Researcher: The surface this antibody Fv covers combines a basic loop, an aromatic side chain on a strand and a largely nonpolar stretch of helix. It belongs to a putative nucleic-acid-binding protein from Thermodesulfobacteriota, implicated in transcription termination.

The target sequence, possibly a single domain, is: MGKGKHVPIRTCIFCGRKMAKYELLRLVLDDEKRPIWDRKKCLPGRGAYVCPRDECLRKLETQKGRRRLAKAFRGRLARENPELFKVLIEAAGGQDKYDQNQDL

The starting heavy chain (HC) and light chain (LC), each numbered sequentially, are: VH: EVQLVQSGAEVKKPGDSLKISCKGSGYSFTKSHIGWVRQKPGKGLEWMGIIYPGDSDTRYSPSSLGQVSISVDKSISTAYLQWSSLKASDTAMYYCAREGPQKSEPSLSDEFDYWGQGTLVTVSS VL: QSVLTQPPSVSAAPGQKVTISCSGSNSNVGFFYVSWYQQLPETAPKLLIYENNKRPSGIPDRFSGSKSGTSATLGITGLQTGDEADYYCGTYDLRRLRTVFGTGTKVTVL

A model of the two together, with the target as the first chain:
């Protein structure tokens, strides 16, 4: 397959920015059709991709954002995961001095 | 039991190409990530990138992107780190290391549980 | 550059205790489990502590780990000359979507 020379590109479901797959969070549906975070990008199934930025992650808790997530999964989204979304938003939240950095 | 055995030390000149290897044994090679970690002389550990051998999904640090290539050959359980044109600043010890599998959702664990012995790459004019 | 800060060095006499801090942020140490690595002179790093405070098989219980807020701590009691090494913390960083390592701490036994 396109190894080493090809970097897969994906689109953030909230901001529409096209980025390398490894620059985005990947969400997949579990067996109960609940979105879960595929941090290591090794779980099977259709993925929905989100920027790890506060402004994009906060949309996971909005009704408009839930509709976009459901659209990304082609209507197969059956359950919510508010605990995961809250934790992700908290981990990415705010302007932290330690996260103002040269690496992006 | 789990082992990561790396290729031997290399002495190179600027502009040379190089491909170093990391052979895994004692576990299911395609079900664990392999990372590459650089350590320049007298400096700390620097994460360079990681690959999942099962589908070759690869991630690079910003400093490594476009500078090196990470690949695998699943048939011989071997990961590679490759340069098309070495620079003197590439002089370093290079380690491969196995990352544990995702255990649960959300996975909070992030550890390299087994490390190769290192490959010293010296690039001098 | 590293986003996890450690003191450059610590030292103590044999038998004493040292602690090593690892200072991060909400997007790394504050959220993800912390690992610690021991690098003896001229050797590869070895996993010393995982999931904040767990020891792999073969690591004596005089090595301990803890975490509070955005800071993690490695403790070494009963310090021995064989503990002279560099120690690194490591964890995942949500914003960078990768592993980050601490700046490293050299332990010297006096």
């Amino acid at each position: 397959m396109g190894k080493g020379k090809h970097v897969p590109i994906r689109t953030c479901i909230f901001c529409g920015r096209k980025m390398a797959k490894y620059e985005l969070l990947r969400l997949v549906l579990d067996d109960e059709k609940r979105p879960i975070w595929d941090r290591k990008k090794c779980l099977p199934g259709r993925g929905a991709y989100v920027c790890p930025r506060d402004e994009c992650l906060r949309k996971l808790e909005t009704q408009k954002g839930r509709r976009r997530l459901a659209k990304a999964f082609r209507g197969r989204l059956a359950r919510e995961n508010p605990e995961l979304f809250k934790v992700l938003i908290e981990a990415a939240g705010g302007q932290d001095k330690y996260d103002q950095n040269q690496d992006l | 039991e789990v082992q990561l055995v790396q290729s031997g030390a290399e002495v190179k000149k600027p502009g040379d190409s190089l491909k170093i290897s990391c052979k895994g044994s004692g576990y299911s090679f395609t079900k664990s990530h392999i990372g590459w970690v650089r350590q320049k002389p007298g400096k700390g550990l620097e994460w360079m990138g990681i690959i999942y051998p099962g589908d070759s999904d690869t991630r690079y640090s910003p400093s490594s992107l476009g500078q090196v290539s990470i690949s695998v050959d699943k048939s011989i359980s071997t990961a590679y780190l490759q340069w098309s044109s070495l620079k003197a600043s590439d002089t370093a010890m290079y380690y491969c290391a196995r990352e544990g599998p995702q255990k649960s959702e959300p996975s909070l664990s992030d550890e390299f549980d087994y490390w190769g012995q290192g490959t010293l790459v010296t690039v001098s004019s | 550059q590293s986003v996890l800060t450690q003191p450059p060095s610590v030292s103590a006499a044999p038998g004493q205790k040292v602690t090593i801090s690892c200072s991060g942020s909400n997007s790394n140490v504050g959220f993800f489990y912390v690992s610690w690595y021991q690098q003896l002179p001229e050797t590869a790093p070895k996993l010393l502590i995982y999931e904040n405070n767990k020891r792999p098989s073969g690591i004596p219980d005089r090595f301990s780990g803890s975490k509070s807020g955005t800071s993690a701590t490695l403790g070494i009691t009963g310090l021995q000359t064989g503990d002279e090494a560099d120690y690194y913390c490591g964890t995942y960083d949500l914003r960078r979507l990768r592993t980050v390592f601490g700046t490293g701490t050299k332990v010297t036994v006096l």

Modeller: All structures here are computed, so every effect on binding is a prediction rather than a measurement. Each mutant is compared with the template, meaning the best design so far.

Researcher: What happens with LC tyrosine 92 to asparagine and LC aspartate 93 to isoleucine?

Modeller: Predicted affinity decreases sharply. LC Tyr92 lies against the target's Trp37 and Arg39, and LC Asp93 sits near the like-charged target Asp99. The mutant cannot be placed reliably, but losing the ring plausibly outweighs any relief of repulsion.

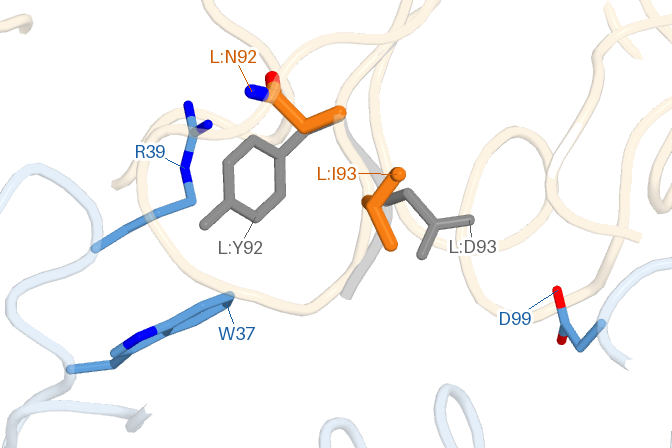
LC Asn92 and Ile93 overlaid on the template's pose near target Trp37, Arg39 and Asp99, with old side chains gray, new ones orange and target residues blue. Here and below, any dashes link polar atoms that lie close in one sampled model; the text follows the consensus of the predictions, so the two can differ.

Researcher: And HC aspartate 110 to isoleucine, LC phenylalanine 32 to tyrosine and LC arginine 96 to glycine?

Modeller: This is a much poorer predicted binder, with an uncertain pose. The swaps remove the charges pairing HC Asp110 with target Arg39 and LC Arg96 with target Asp99, and add a hydroxyl to a ring touching target Trp37. Any of these could matter.

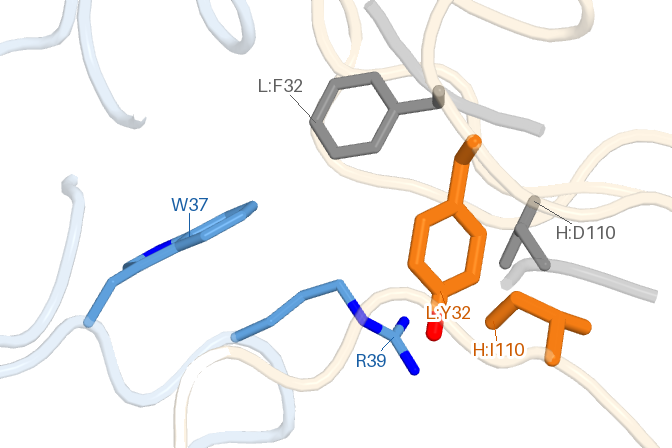
LC Tyr32 and HC Ile110 with target Trp37 and Arg39.

Researcher: What about LC tyrosine 92 to glutamate with LC arginine 98 to lysine?

Modeller: It scores far below the template and has no dependable pose. Glutamate might seem suited to target Arg39, but it lacks a flat face for target Trp37. Lysine keeps the charge that LC Arg98 pairs with target Asp103, though with shorter reach.

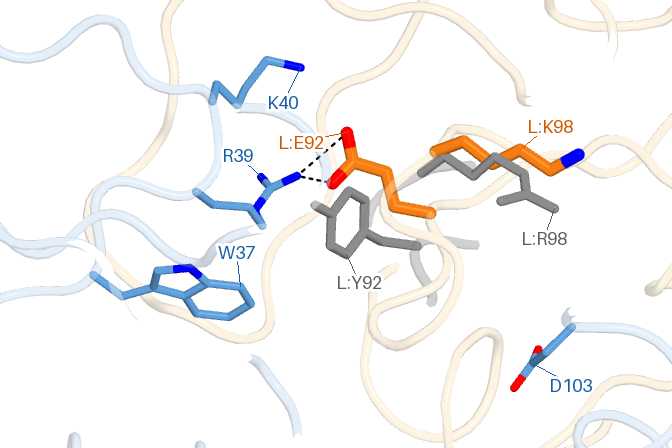
LC Glu92 and Lys98 with target Trp37, Arg39, Lys40 and Asp103.

Researcher: Suppose we take LC leucine 94 to arginine and LC arginine 96 to histidine.

Modeller: Predicted binding is reduced, and the placement is unclear. LC Leu94 nestles among the target's Trp37, Ala91 and Ala92, probably a costly place for a charge. Histidine is also unlikely to keep the salt bridge to target Asp99.

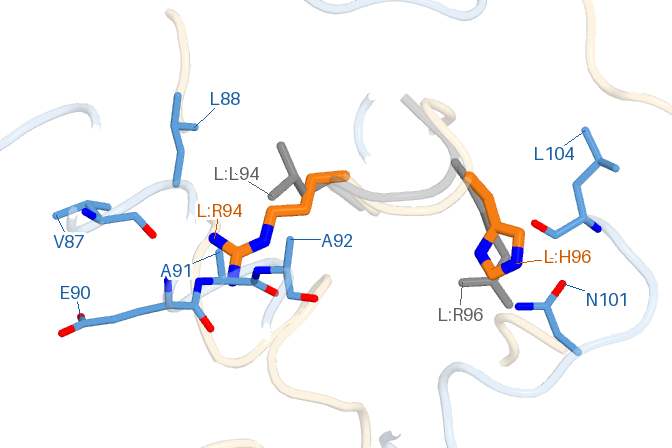
LC Arg94 and His96 overlaid on the template's pose near target Leu88, Ala91, Ala92 and Asn101.

Researcher: How about LC phenylalanine 31 to histidine and LC tyrosine 92 to phenylalanine?

Modeller: Predicted affinity increases, and this becomes the template. LC His31 keeps the old ring's contact with target Val87 and Ala91 while adding a hydrogen bond to target Glu90. LC Phe92 still meets target Trp37 and Arg39, so the hydroxyl looks dispensable. The gain comes despite HC Asp110 losing its salt bridge, and neither swap can claim it alone.

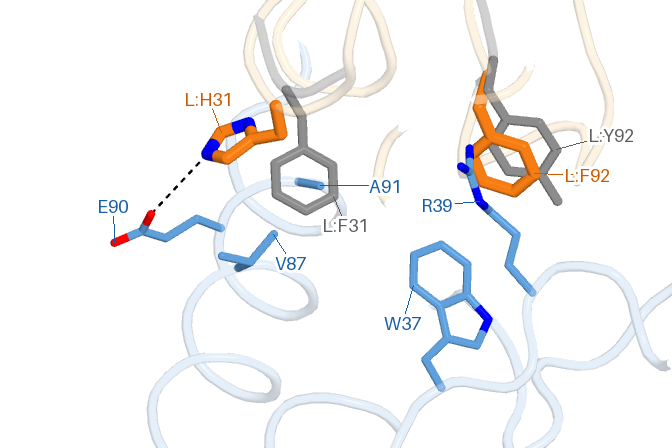
LC His31 and Phe92 with target Trp37, Arg39, Val87, Glu90 and Ala91.

Researcher: What follows from HC tyrosine 52 to phenylalanine and LC leucine 97 to arginine?

Modeller: Predicted affinity is lower. HC 52 touches target Cys42 either way. LC Arg97 hydrogen-bonds to the backbone of target Glu23 but gives up leucine's packing against target Leu24. The binder also shifts, breaking the salt bridge between HC Asp57 and target Lys21, which may contribute.

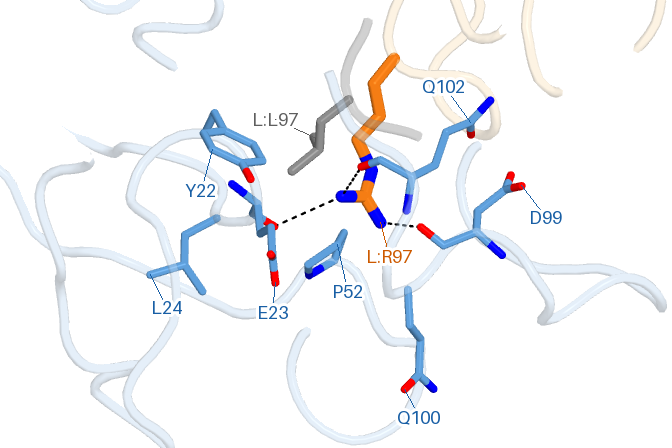
LC Arg97 with target Tyr22, Glu23, Leu24 and Pro52.

Researcher: Take HC tyrosine 52 to serine, HC leucine 108 to glutamine and LC phenylalanine 32 to leucine.

Modeller: The mutant scores below the template. HC Ser52 no longer reaches target Cys42, HC Gln108 loses leucine's faint touch on target Arg39, and LC Leu32 keeps target Trp37 but lets go of Ala91. Thinner packing is a likely cause.

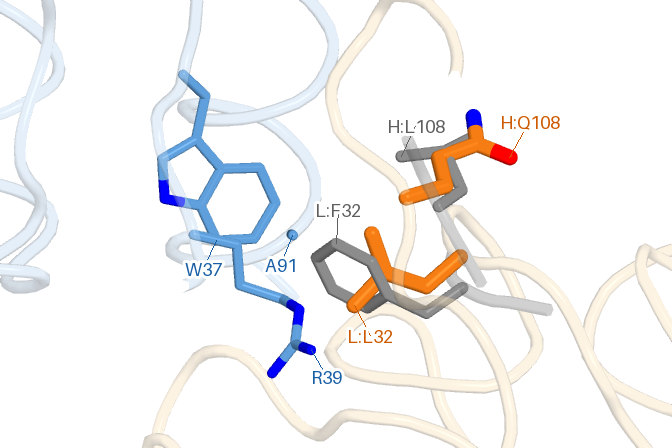
LC Leu32 and HC Gln108 with target Trp37, Arg39 and Ala91.

Researcher: And HC glycine 100 to aspartate with HC glutamine 102 to tyrosine?

Modeller: That makes a poorer predicted binder. The backbone hydrogen bond from HC Gly100 to target Lys40 disappears, and aspartate forms no lasting contact. HC Gln102 bonds to the backbone of target Trp37 and Lys40, whereas tyrosine merely rests on target Cys42. This loop seems to reward well-placed hydrogen bonds.

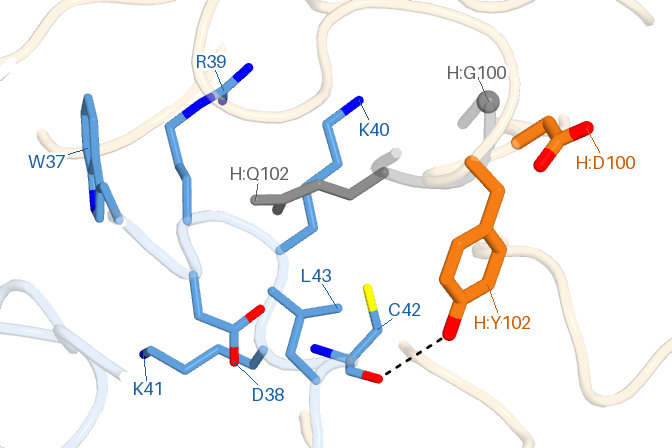
HC Asp100 and Tyr102 with the target stretch from Trp37 to Leu43.

Researcher: What of HC serine 104 to alanine, LC phenylalanine 32 to tyrosine and LC leucine 97 to isoleucine?

Modeller: Predicted binding is greatly reduced, with no trustworthy pose. HC Ser104 only grazes the target, LC Phe32 contacts target Trp37 and Ala91, and LC Leu97 contacts target Glu23, Leu24 and Pro52. These contacts do not explain such a drop from mild swaps, although LC Tyr32 features in an earlier large loss too.

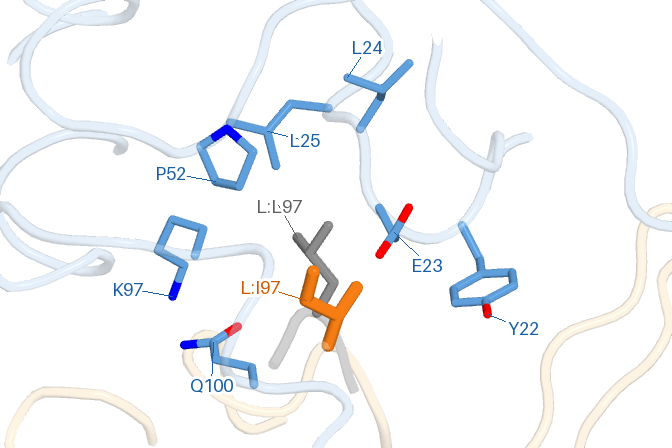
LC Ile97 with target Glu23, Leu24, Leu25 and Pro52.

Researcher: How do HC leucine 108 to phenylalanine and LC leucine 94 to phenylalanine fare?

Modeller: This is a better predicted binder, and both swaps enter the template. LC Phe94 keeps leucine's contacts with target Trp37, Pro52, Ala91 and Ala92 and extends to Leu25, Leu57 and Leu88, apparently filling a hydrophobic pocket more fully. HC Phe108 bonds through its backbone to target Arg39, and HC Asp110 regains its salt bridge there. The credit belongs to the pair.

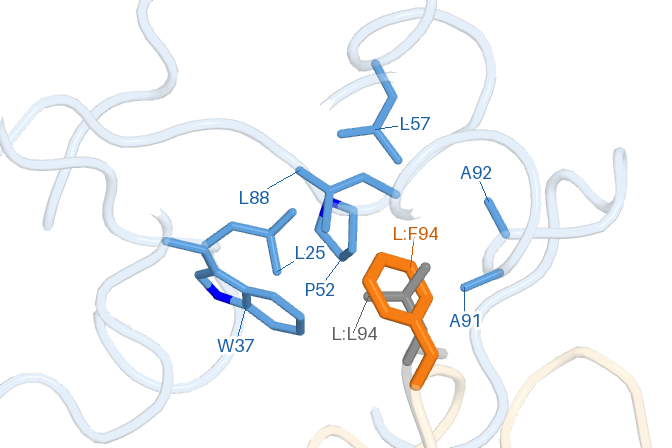
LC Phe94 among target Leu25, Trp37, Pro52, Leu57, Leu88, Ala91 and Ala92.

Researcher: What about HC serine 107 to alanine and LC arginine 95 to asparagine?

Modeller: Predicted binding is essentially unchanged, so the template stays. HC 107 loses a marginal contact with target Arg39, and LC 95 goes from packing against target Gln95 to brushing it. Neither seems to contribute much here.

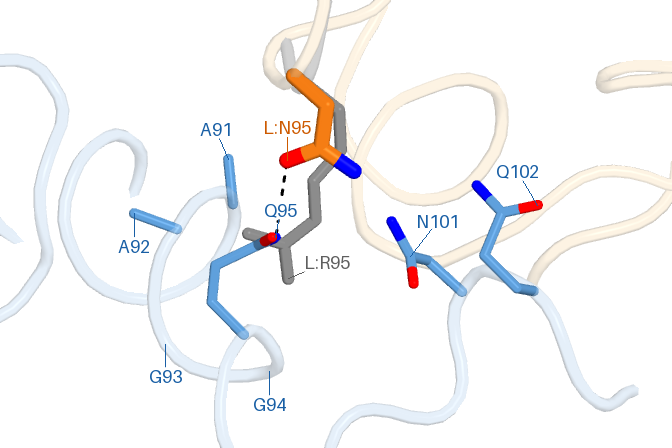
LC Asn95 near target Ala92, Gly94 and Gln95.

Researcher: And HC glutamate 99 to glutamine with LC phenylalanine 94 to lysine?

Modeller: Predicted affinity decreases steeply, and the pose is unresolved. Glutamine cannot keep the salt bridge from HC Glu99 to target Lys40, while lysine brings a charge to the pocket that LC Phe94 fills. Both could be costly.

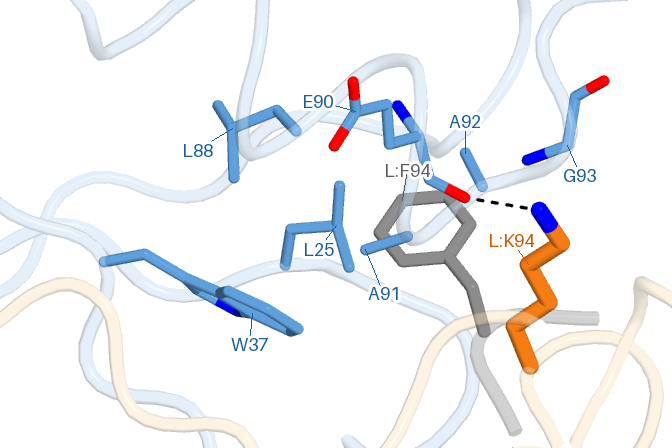
LC Lys94 with target Leu25, Trp37, Leu88 and Ala91.

Researcher: Consider HC serine 104 to glutamine, HC glutamate 105 to tyrosine and HC serine 107 to alanine.

Modeller: Predicted affinity is higher, and the template takes all three swaps. HC 104 and 105 previously have no stable contact. Now Tyr105 lies on the target helix at Glu83 and Val87, while Gln104 skims target Ile36, Trp37 and Leu43. HC Ala107 sheds serine's slight touch on target Arg39. Nearby, HC Phe108 loses its backbone bond but reaches target Leu84. Broader coverage of the helix may explain the gain.

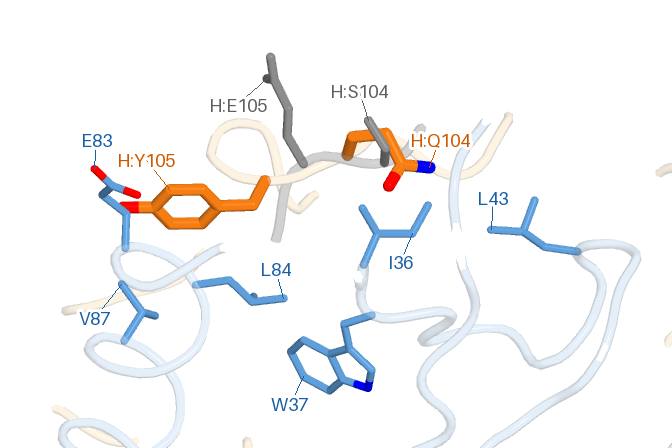
HC Gln104 and Tyr105 with target Ile36, Trp37, Leu43, Glu83, Leu84 and Val87.

Researcher: What comes of HC glycine 100 to arginine, HC phenylalanine 108 to leucine and LC phenylalanine 94 to leucine?

Modeller: The mutant scores far below the template. HC Leu108 loses target Trp37 and Leu84, and LC Leu94 retains only target Trp37, Ala91 and Ala92. HC Arg100 keeps the backbone bond to target Lys40, but the binder moves, and HC Gln102 loses hydrogen bonds to target Asp38 and Arg39.

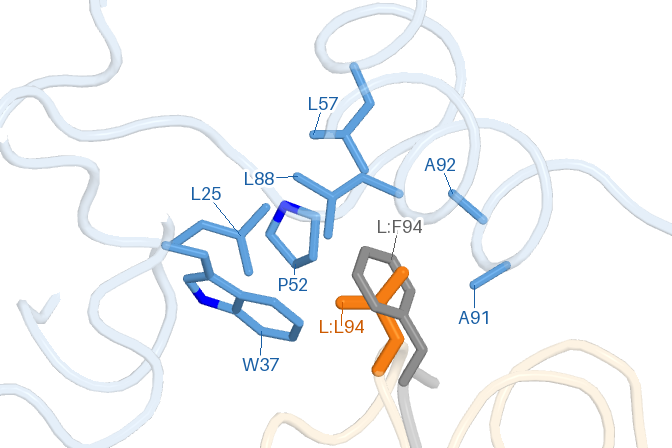
LC Leu94 with target Leu25, Trp37, Pro52, Leu57 and Leu88.

Researcher: And just HC phenylalanine 108 to leucine with LC phenylalanine 94 to leucine?

Modeller: Predicted affinity is lower, though less drastically. HC Leu108 again only grazes target Arg39, and LC Leu94 falls short of target Leu57 and Leu88, supporting the value of the two rings together. The previous mutant differs only by HC Arg100, which suggests an extra penalty from its bulk or its charge beside the basic loop.

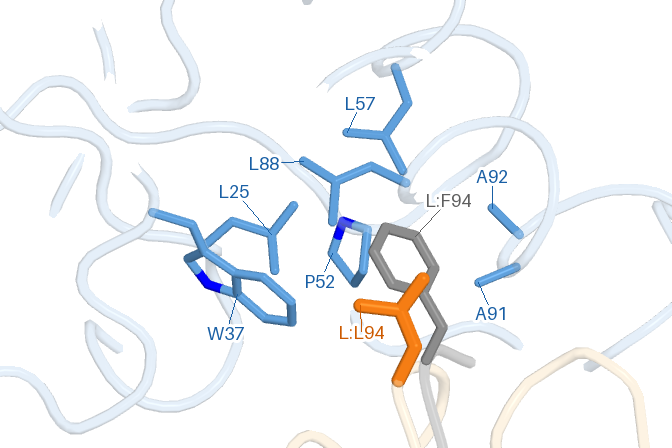
LC Leu94 with target Trp37, Leu57, Leu88, Ala91 and Ala92.

Researcher: How about HC glutamine 102 to tyrosine and LC aspartate 93 to asparagine?

Modeller: Predicted binding is reduced. HC Tyr102 packs against target Lys40, Cys42 and Leu43 but forfeits glutamine's hydrogen bonds to target Asp38 and the backbone of Arg39 and Lys40. LC 93 goes from no stable contact to a faint one with target Asp96. As before, added bulk seems a poor trade for those bonds.

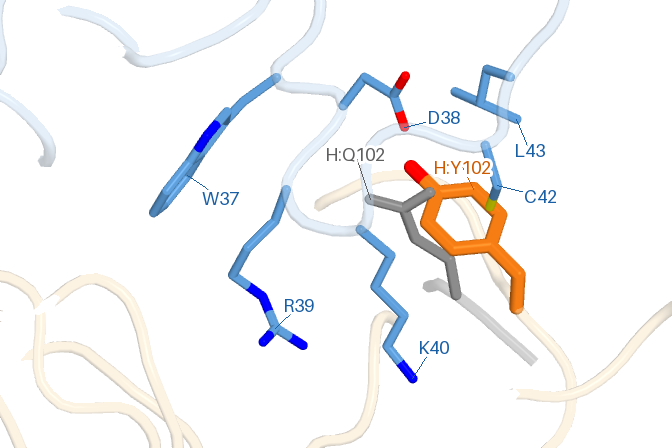
HC Tyr102 with target Asp38, Arg39, Lys40, Cys42 and Leu43.

Researcher: And HC arginine 59 to lysine with LC phenylalanine 92 to leucine?

Modeller: This is a far poorer predicted binder, with no reliable placement. HC Arg59 leans on target Tyr22 near the like-charged Lys41, and lysine keeps that charge. LC Leu92 removes the ring against target Trp37 and Arg39. Every mutant lacking a ring here drops heavily, though always alongside another swap.

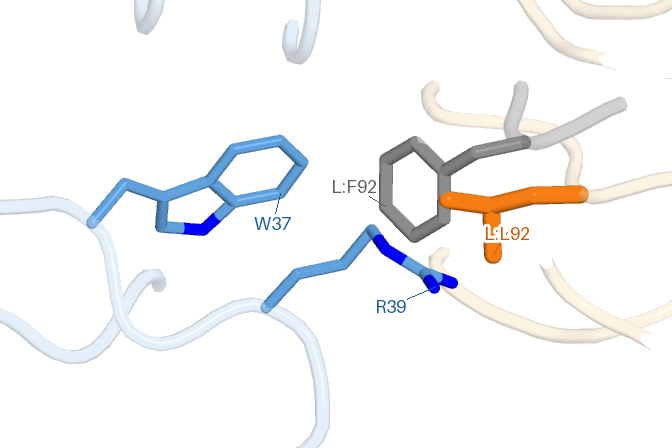
LC Leu92 with target Trp37 and Arg39.

Researcher: Which design is best overall?

Modeller: The current template, with LC His31, Phe92 and Phe94 and HC Gln104, Tyr105, Ala107 and Phe108. It scores far above the starting design, and its modelled interface is moderately confident.

Its sequences are: VH: EVQLVQSGAEVKKPGDSLKISCKGSGYSFTKSHIGWVRQKPGKGLEWMGIIYPGDSDTRYSPSSLGQVSISVDKSISTAYLQWSSLKASDTAMYYCAREGPQKQYPAFSDEFDYWGQGTLVTVSS VL: QSVLTQPPSVSAAPGQKVTISCSGSNSNVGHFYVSWYQQLPETAPKLLIYENNKRPSGIPDRFSGSKSGTSATLGITGLQTGDEADYYCGTFDFRRLRTVFGTGTKVTVL

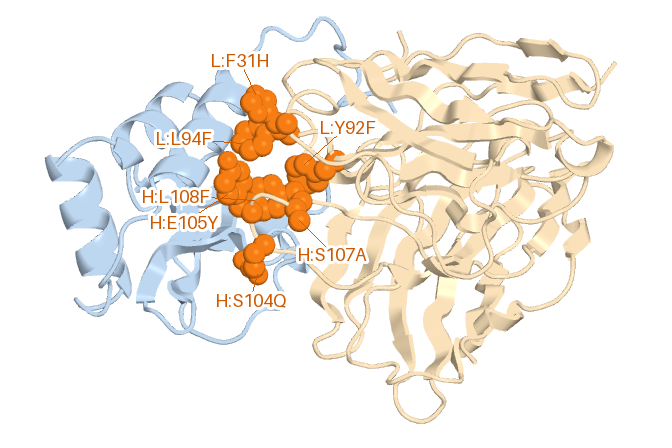
The final complex, with the target pale blue, the binder pale orange and side chains differing from the start as orange spheres.

Researcher: So what does this target want from a binder?

Modeller: The predictions favor aromatic rings around the target's Trp37: phenylalanine at LC 32, at LC 92 and HC 108, which also meet target Arg39, and at LC 94 in the hydrophobic pocket. Along the target helix, they favor HC Tyr105 and LC His31, rings that also carry polar groups. The basic loop appears to need acidic partners at HC 99 and 110, glycine at HC 100 and a hydrogen-bonding glutamine at HC 102.

Since swaps come in groups, individual preferences remain inferences. With that caution, the predictions argue against a positive charge at LC 94, a nonaromatic LC 92, tyrosine at LC 32 or HC 102, and replacing HC Gly100 with a charged side chain.